# Tuning a helical minibinder against L-fucose mutarotase

The target is a bacterial L-fucose mutarotase, an enzyme that interconverts the α and β forms of fucose. Its site is mostly helical, with a mix of aromatic, small aliphatic and charged side chains, and takes in part of a loop.

Target sequence: MPRLYYALDLRDDPAAIAEYEDWHRPGVVWPEVVASIRAAGIEDMEIFRTGNRLVMMVQVPDGYDAGSRRAADADNPRVQAWEGLMDRYQQRLPWARPGEKWVPMRGIFSLKEALAGSGTTPRSGGADG

Starting binder, 73 residues: MSKKLTKKQRKTLEAFVDLLLEAFRNGTLSEELKEKADKLLDLFEEGASDEEVEEAFAELMEQDEKDEAAANQ

Predicted complex (target, then binder):
């Protein structure tokens, strides 16, 4: 089950950061947003914070297509409303492509690959995000 | 397949988001406000007309004013 990693910043404002975390607590995050994640075939998702930097891990089945998820979300007004709400807290990374919020992270080291011997290829989170 | 939001509806969505953020921040998200918010979101999903969306948003704003007034008592 491949894992994909993404980065995004929050506005560097402690009150805004606390509110953002509150929105993601169980019972607060919208059930329709959770349902959209499950409908995309995502098996697990976790978000981590350090300072104003976020890292999101998404565990997906083989053959997962992030582009299909983005297209479905664009046609879902409840997801659009949620994303608009989150946008009030979020700060785009300088290298984000037009229309990109969560930026895919490139894997640069894998202990497992290093231990497996020669010819290792870096692990990639390079799905179109 | 749902229709894209019109330009006017996108402005309403932005105002709706600001209203929800403020109510969340202030602790004034009443059950009545949540019900009206859900109605508005349903109209977006159904591809309702601008007039229907505006009417539902007006009801949401009226409820928000009631909730704010009650919180200030």
């Amino acid at each position: 089950m491949p894992r994909l990693y993404y980065a995004l910043d929050l506005r560097d404002d402690p009150a805004a950061i606390a509110e953002y975390e509150d929105w993601h607590r169980p019972g607060v995050v919208w059930p329709e947003v959770v349902a959209s994640i499950r409908a995309a075939g995502i098996e697990d998702m976790e978000i981590f914070r350090t300072g104003n930097r976020l890292v999101m891990m998404v565990q997906v089945p083989d053959g997962y297509d992030a582009g299909s998820r983005r297209a479905a979300d664009a046609d879902n007004p409840r997801v659009q409303a949620w994303e608009g709400l989150m946008d009030r807290y979020q700060q785009r990374l300088p290298w984000a492509r037009p229309g990109e919020k969560w930026v895919p992270m490139r894997g640069i080291f894998s202990l497992k690959e290093a231990l497996a011997g020669s010819g290792t290829t870096p692990r990639s989170g390079g799905a179109d995000g | 397949m749902s229709k894209k939001l019109t330009k006017k509806q996108r402005k309403t969505l932005e105002a709706f988001v600001d209203l929800l953020l403020e109510a969340f921040r202030n602790g004034t998200l009443s059950e009545e406000l949540k019900e009206k918010a859900d109605k508005l979101l349903d109209l977006f999903e159904e591809g309702a007309s601008d007039e229907e969306v505006e009417e539902a948003f007006a009801e949401l704003m009226e409820q928000d004013e009631k909730d704010e007034a009650a919180a200030n008592q």

On the target, one side of the site is formed by Glu19, Asp22, Trp23, Val28, Trp30 and Glu32. The other runs from Ala74 to Tyr89 and includes Pro77, Arg78, Ala81, Leu85 and Arg88. The binder meets this surface with its first two helices.

All structures are computed, and each effect on binding is a prediction from the modelled interface, not a measurement. Every trial mutates the best binder so far, the incumbent, and is compared with it.

## Trial 1

Swap phenylalanine 24 to leucine, arginine 25 to glycine and leucine 41 to lysine, and the predicted result is a much weaker binder. In the incumbent, Phe24 lies against the target's Asp22, Trp23 and Val28, Arg25 pairs with its Glu19, and Leu41 rests on its Arg78. The variant cannot be placed reliably. A smaller hydrophobe, a missing salt bridge and a positive charge beside Arg78 could each contribute.

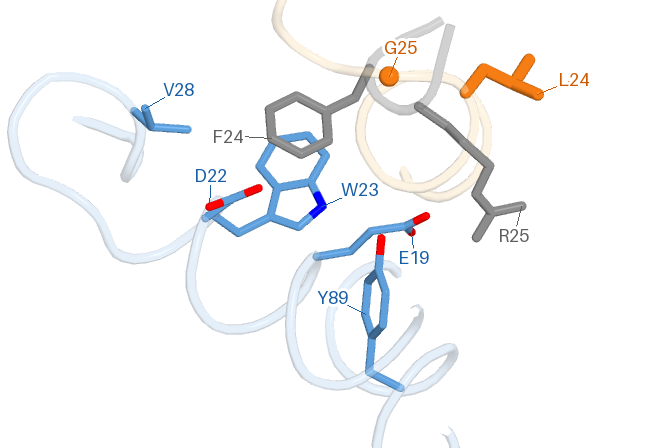
Phenylalanine 24 to leucine and arginine 25 to glycine, overlaid on the earlier pose near target Glu19, Trp23 and Val28, with old side chains gray, new ones orange and target residues blue. In every panel, a dashed line is a polar contact in that particular model; the description keeps to bonds found in a majority of the models.

## Trial 2

Under the methionine 1 to phenylalanine variant, interaction with the target is predicted to be disfavoured. Neither side chain makes a lasting contact from the binder's N-terminus. Further along, Val17 loses touch with the target's Arg88, but nothing at position 1 explains why.

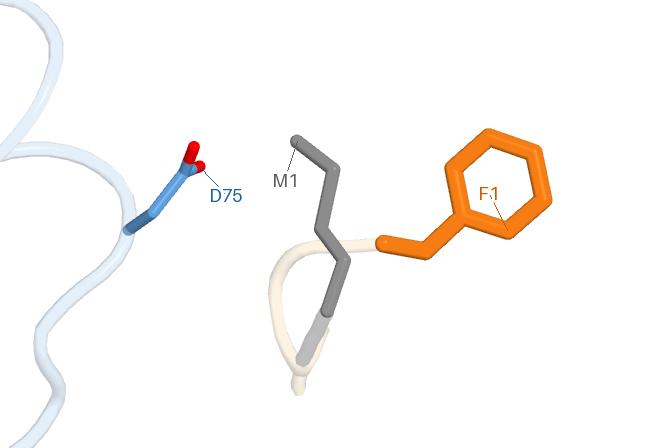
Methionine 1 to phenylalanine, shown with target Asp75.

## Trial 3

With glutamate 22 to arginine and arginine 25 to lysine, the modelled complex seems far more loosely bound. Binder position 22 stays clear of the target either way. Lys25 still lies against the target's Glu19, but the salt bridge is gone. I suspect the reach and geometry of arginine's guanidinium matter beyond its charge, although the charge reversal at 22 may share the blame.

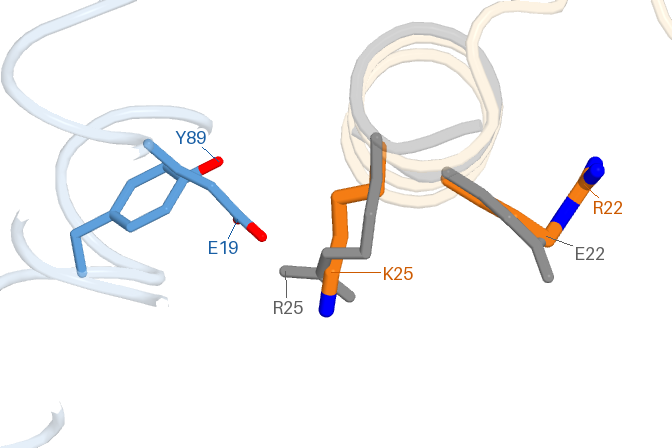
Arginine 25 to lysine and glutamate 22 to arginine, with target Glu19 and Tyr89.

## Trial 4

After aspartate 42 to serine and glutamate 45 to lysine, predicted binding is sharply reduced. Both original acids, on the binder's second helix, form salt bridges with the target's Arg78, and Glu45 also touches its Pro77. The variant has no dependable binding mode, plausibly because it removes those carboxylates and offers the arginine a like charge.

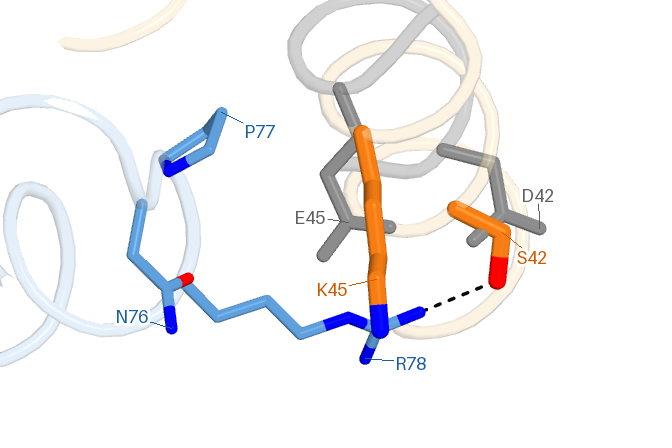
Glutamate 45 to lysine and aspartate 42 to serine, beside target Pro77 and Arg78.

## Trial 5

Exchange glutamate 45 for aspartate and glutamate 68 for alanine, and the binder is expected to end up weaker. Asp45 keeps the salt bridge to the target's Arg78 but, one methylene shorter, no longer touches its Pro77. Position 68, on the binder's third helix, is away from the interface. The lost contact may matter here, though the two mutations cannot be separated.

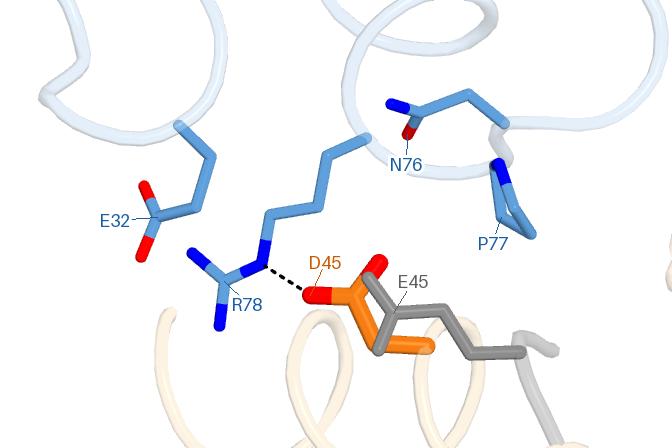
Glutamate 45 to aspartate, with target Asn76, Pro77 and Arg78.

## Trial 6

Under leucine 13 to phenylalanine, valine 17 to proline and phenylalanine 44 to leucine, the computed interaction is strongly disfavoured. In the incumbent, Leu13 meets the target's Gln80 and Ala81, Val17 sits among its Ala81, Gly84, Leu85 and Arg88, and Phe44 covers its Pro77. No trustworthy complex emerges. Proline is my main suspect, since it cannot donate a backbone hydrogen bond and would distort the first helix at the heart of the interface.

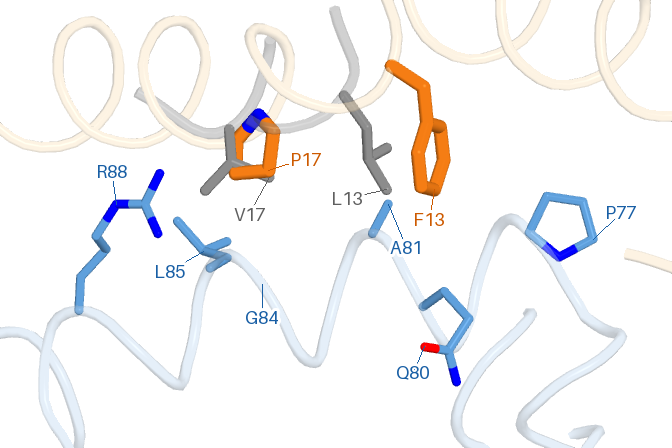
Valine 17 to proline and leucine 13 to phenylalanine, with target Gln80, Ala81, Gly84, Leu85 and Arg88.

## Trial 7

With leucine 13 to methionine, arginine 25 to leucine and glutamate 45 to arginine, the predicted complex seems much looser. Its arrangement is too uncertain to read. Leucine cannot replace Arg25's salt bridge to the target's Glu19, and Arg45 would put a positive charge where an acid paired with the target's Arg78. These look costlier than the conservative change beside the target's Ala81.

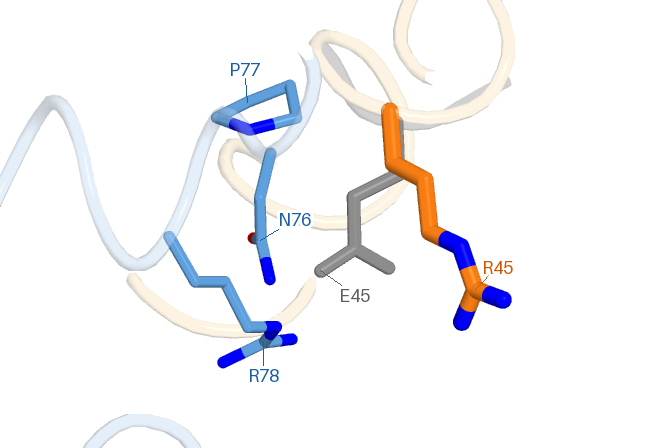
Glutamate 45 to arginine, overlaid on the earlier pose near target Pro77 and Arg78.

## Trial 8

Predicted binding after valine 17 to isoleucine is tentatively improved. Ile17 retains the target's Gly84, Leu85 and Arg88 but gives up its Ala81, and the binder's Leu13 loses the target's Gln80. The contacts alone therefore do not explain the gain. Glycine leaves a hollow on a helix face, and the extra carbon may fill the one at Gly84 more snugly. This variant becomes the incumbent.

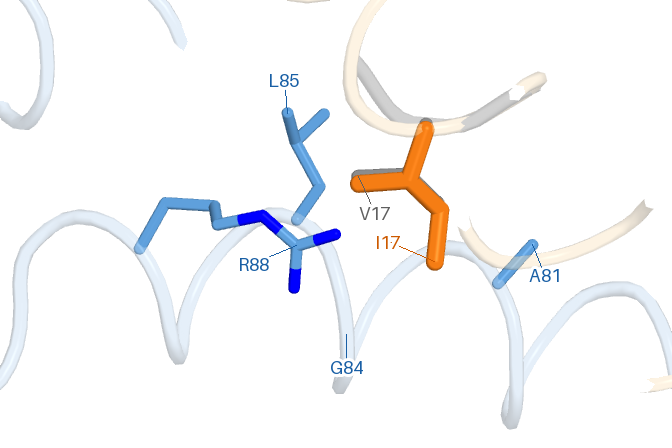
Valine 17 to isoleucine, among target Ala81, Gly84, Leu85 and Arg88.

## Trial 9

Swap glutamate 14 to alanine and the prediction is a weaker binder. Glu14 holds the target's Arg88 through a salt bridge and a hydrogen bond involving the backbone, whereas alanine only grazes it. As the sole mutation, this is good evidence that the carboxylate contributes, even with the binder's Asp18 available to the same arginine.

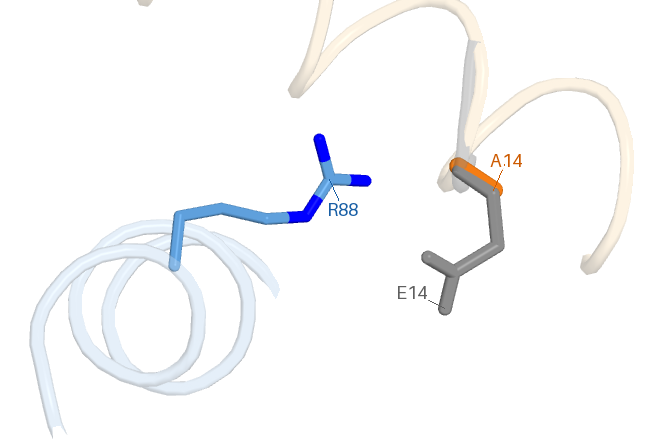
Glutamate 14 to alanine, beside target Arg88.

## Trial 10

Under the glutamate 45 to asparagine variant, the modelled interaction is disfavoured. In the present incumbent, Glu45 touches the target's Pro77 without bridging to Arg78, and asparagine does the same. Elsewhere, the binder's Arg10 gains a hydrogen bond to the target's Gln80, while Glu14 loses its hydrogen bond to the target's Arg88. Negative charge near Arg78 may help even without direct pairing.

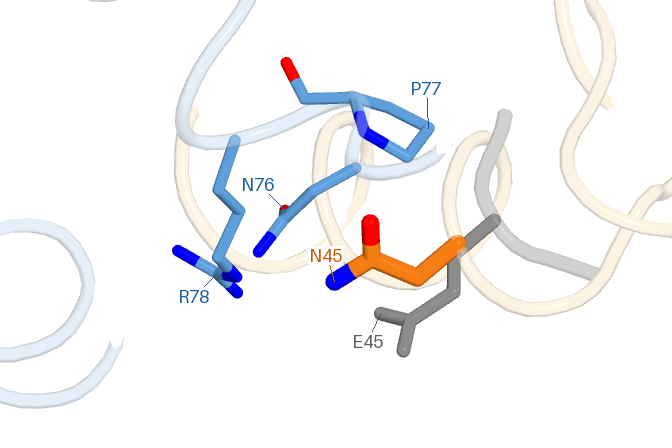
Glutamate 45 to asparagine, with target Pro77 and Arg78.

## Trial 11

With leucine 21 to isoleucine and lysine 34 to arginine, the computed complex seems about as tightly bound as the incumbent. Either isomer at 21 nestles against the target's Leu85, Arg88 and Tyr89, and neither basic residue at 34 engages the target steadily. The chemistry is essentially preserved, and the incumbent stays.

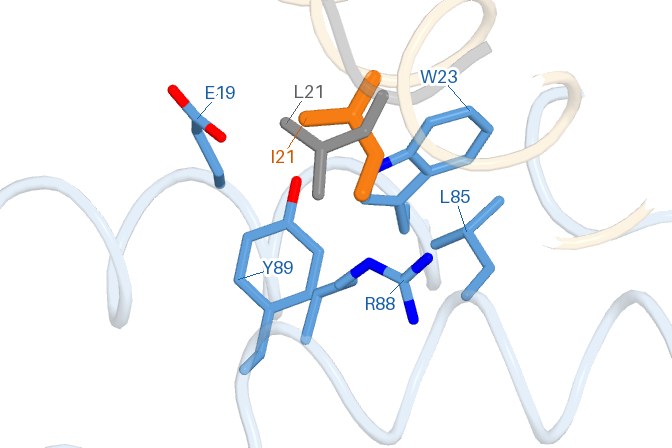
Leucine 21 to isoleucine, with target Leu85, Arg88 and Tyr89.

## Trial 12

Following leucine 13 to valine, glutamate 14 to aspartate and phenylalanine 16 to tyrosine, predicted binding falls steeply. The model finds no convincing placement. In the incumbent, Leu13 touches the target's Ala81, Phe16 only brushes it, and Glu14 grips the target's Arg88. Shortening both 13 and 14 may leave them out of reach, and valine and aspartate are also poorer helix formers.

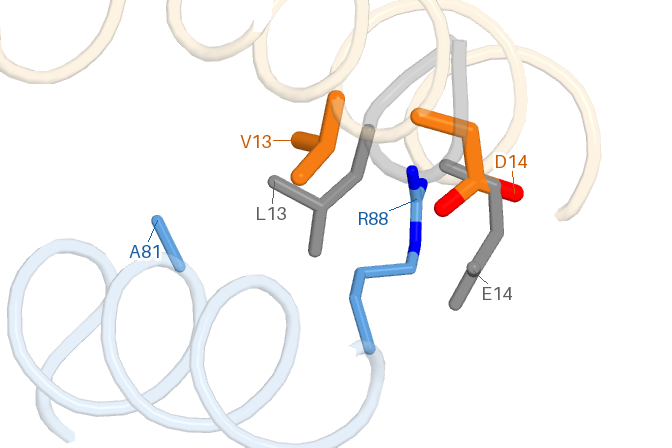
Glutamate 14 to aspartate and leucine 13 to valine, with target Ala81 and Arg88.

## Trial 13

Swap methionine 1 to phenylalanine, serine 2 to lysine and leucine 13 to phenylalanine, and the binder is predicted to end up stronger. The previously unengaged N-terminus now docks: Phe1 makes a main-chain hydrogen bond with the backbone of the target's Ala74 and lies against its Asp75, Pro77 and Gln80. Phe13 spans the target's Gln80 and Ala81, while Lys2 has no stable partner. The binder's Leu41 takes over from Phe44 at the target's Pro77, and Leu21 loses the target's Leu85.

Phe1 alone fared worse in trial 2, so its docking probably depends on the accompanying mutations or on Ile17. All three mutations are carried forward.

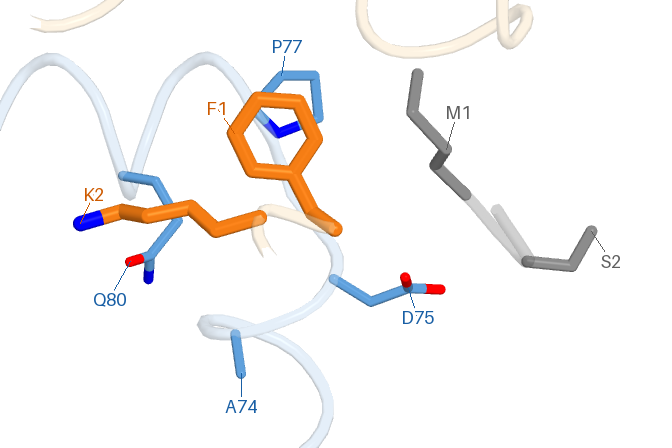
Methionine 1 to phenylalanine and serine 2 to lysine, with the old binder overlaid on the new pose near target Ala74, Asp75, Pro77 and Gln80.

## Trial 14

Under aspartate 18 to phenylalanine, leucine 20 to aspartate and phenylalanine 24 to leucine, the predicted interaction is heavily disfavoured. The variant has no credible docked position. It removes Asp18's salt bridge to the target's Arg88, puts a charge where Leu20 sits between the target's Trp30 and Leu85, and shrinks the side chain facing its Trp23. Burying an unpaired carboxylate is likely to be especially costly.

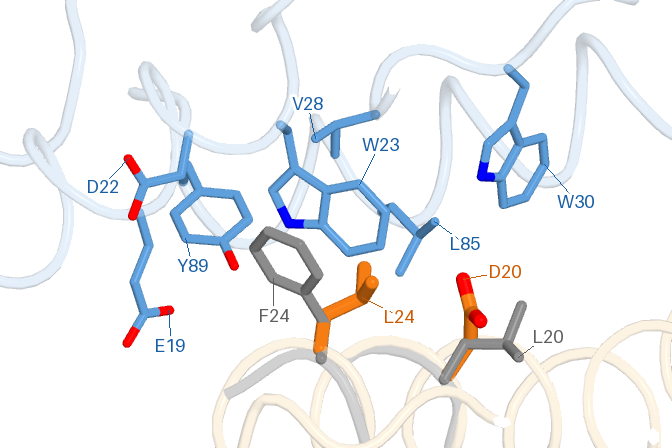
Phenylalanine 24 to leucine and leucine 20 to aspartate, overlaid on the earlier pose with target Trp23, Val28, Trp30 and Leu85.

## Trial 15

With glutamate 14 to glycine, aspartate 18 to asparagine and leucine 20 to phenylalanine, the modelled complex seems far less tightly bound. Both salt bridges to the target's Arg88 disappear: Gly14 hardly reaches it, and Asn18 offers only a hydrogen bond. The binder's Ile17 loses that arginine too. Phe20 keeps the target's Trp30 and trades its Leu85 for Trp23. Losing the acids is the likeliest cause, in keeping with trial 9.

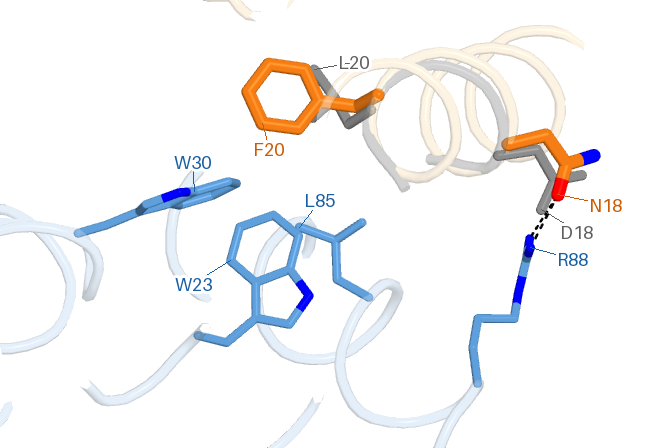
Leucine 20 to phenylalanine and aspartate 18 to asparagine, with target Trp23, Trp30, Leu85 and Arg88.

## Trial 16

After leucine 21 to isoleucine and glutamate 45 to aspartate, predicted binding is tentatively improved. Ile21 recovers the target's Leu85 while keeping its Arg88 and Tyr89. Asp45 preserves the negative charge and, unlike in trial 5, touches the target's Pro77. The binder's Lys2 gains a hydrogen bond to the backbone of the target's Asp75, and Leu41 shifts from the target's Pro77 to Ala81. Against that, Phe13 loses the target's Gln80 and Asp38 loses a hydrogen bond to its Arg78.

Neither mutation brought a gain in its earlier pairing, so context probably matters. Both enter the incumbent.

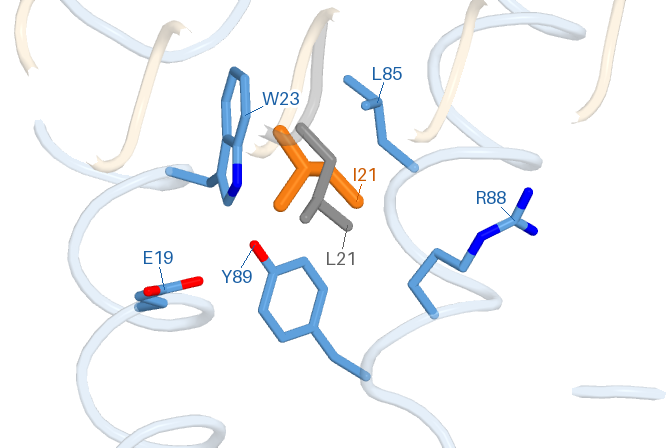
Leucine 21 to isoleucine, beside target Leu85, Arg88 and Tyr89.

## Trial 17

Swap phenylalanine 1 to histidine and aspartate 38 to glycine, and the expected result is a much weaker binder. His1 only skims the target's Ala74, giving up the main-chain hydrogen bond and the contacts with its Pro77 and Gln80. Gly38 makes a backbone hydrogen bond to the target's Arg78 but cannot supply the salt bridge. The binder's Lys2 also lets go of the target's Asp75, and Leu20 of its Leu85. Two separate anchors seem to weaken together.

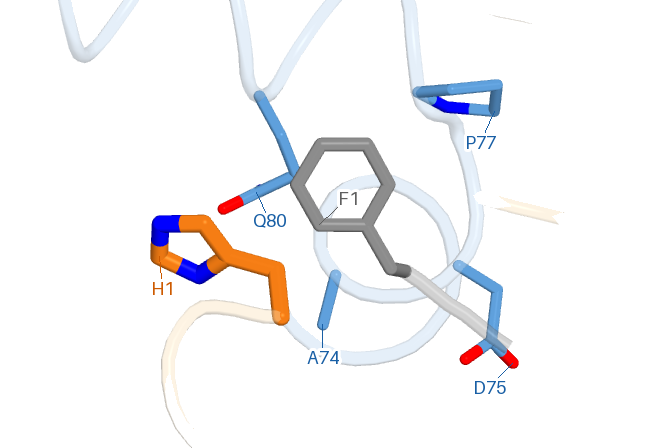
Phenylalanine 1 to histidine, with target Ala74, Asp75, Pro77 and Gln80.

## Trial 18

Under phenylalanine 16 to methionine, leucine 29 to tyrosine and lysine 34 to arginine, interaction with the target is predicted to be favoured. Tyr29, in the loop after the first helix, keeps leucine's contact with the target's Trp23 and adds a hydrogen bond to its Trp30. Arg34 now lies against Trp30 and forms a salt bridge with the target's Glu32, despite approaching the like-charged Arg78. Met16 stays marginal at the target's Ala81. The binder's Phe1 picks up the target's Asp75 as Lys2 releases it, and Leu20 loses the target's Leu85.

Arg34 made no such contacts in trial 11, so Tyr29 may help position it, though no variant isolates either. All three mutations are kept.

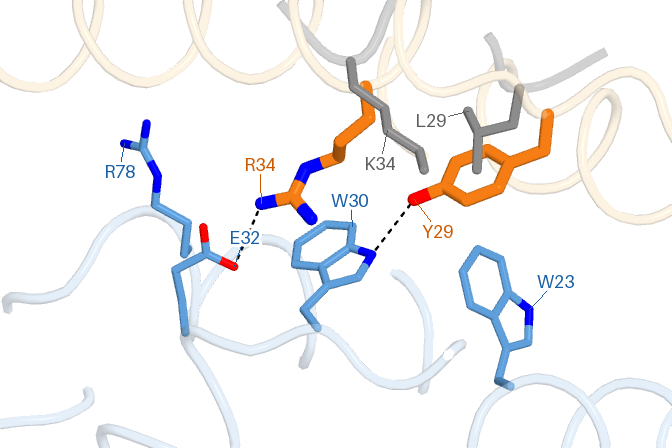
Lysine 34 to arginine and leucine 29 to tyrosine, with target Trp23, Trp30, Glu32 and Arg78.

## What this target asks of a binder

The best design is that of trial 18, with a confidently modelled interface and far better predicted binding than the start. It carries Phe1, Lys2, Phe13, Met16, Ile17, Ile21, Tyr29, Arg34 and Asp45.

Final binder: FKKKLTKKQRKTFEAMIDLLIEAFRNGTYSEELREKADKLLDLFDEGASDEEVEEAFAELMEQDEKDEAAANQ

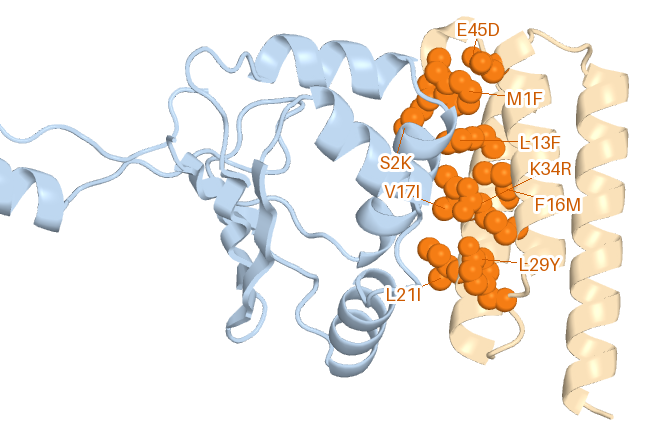
The final complex, with the target pale blue, the binder pale orange and side chains that differ from the start as orange spheres.

The predictions favour a hydrophobic face on the binder's first helix: Phe13 at the target's Ala81, Ile17 over its Gly84 and Leu85, Leu20 at its Trp30, Ile21 at its Leu85 and Tyr89, and Phe24 at its Trp23 and Val28. Of these, only Ile17 is shown to help on its own.

Around that face they favour complementary charge. The binder's Glu14 and Asp18 pair with the target's Arg88. Asp38 and Asp42 pair with its Arg78, with Leu41 alongside and an acid at 45 nearby. Arg25 pairs with its Glu19. At the edges, Phe1 against the target's Pro77, and Tyr29 and Arg34 around its Trp30 and Glu32, extend the interface, but only as parts of favourable combinations.

The predictions argue against removing acids near either target arginine, placing positive charge at binder positions 41 or 45, replacing Arg25, shrinking Phe24, or putting proline at 17 or a carboxylate at 20. Most of those warnings come from combined mutations. The firmest are to keep Glu14 and a negative charge at 45.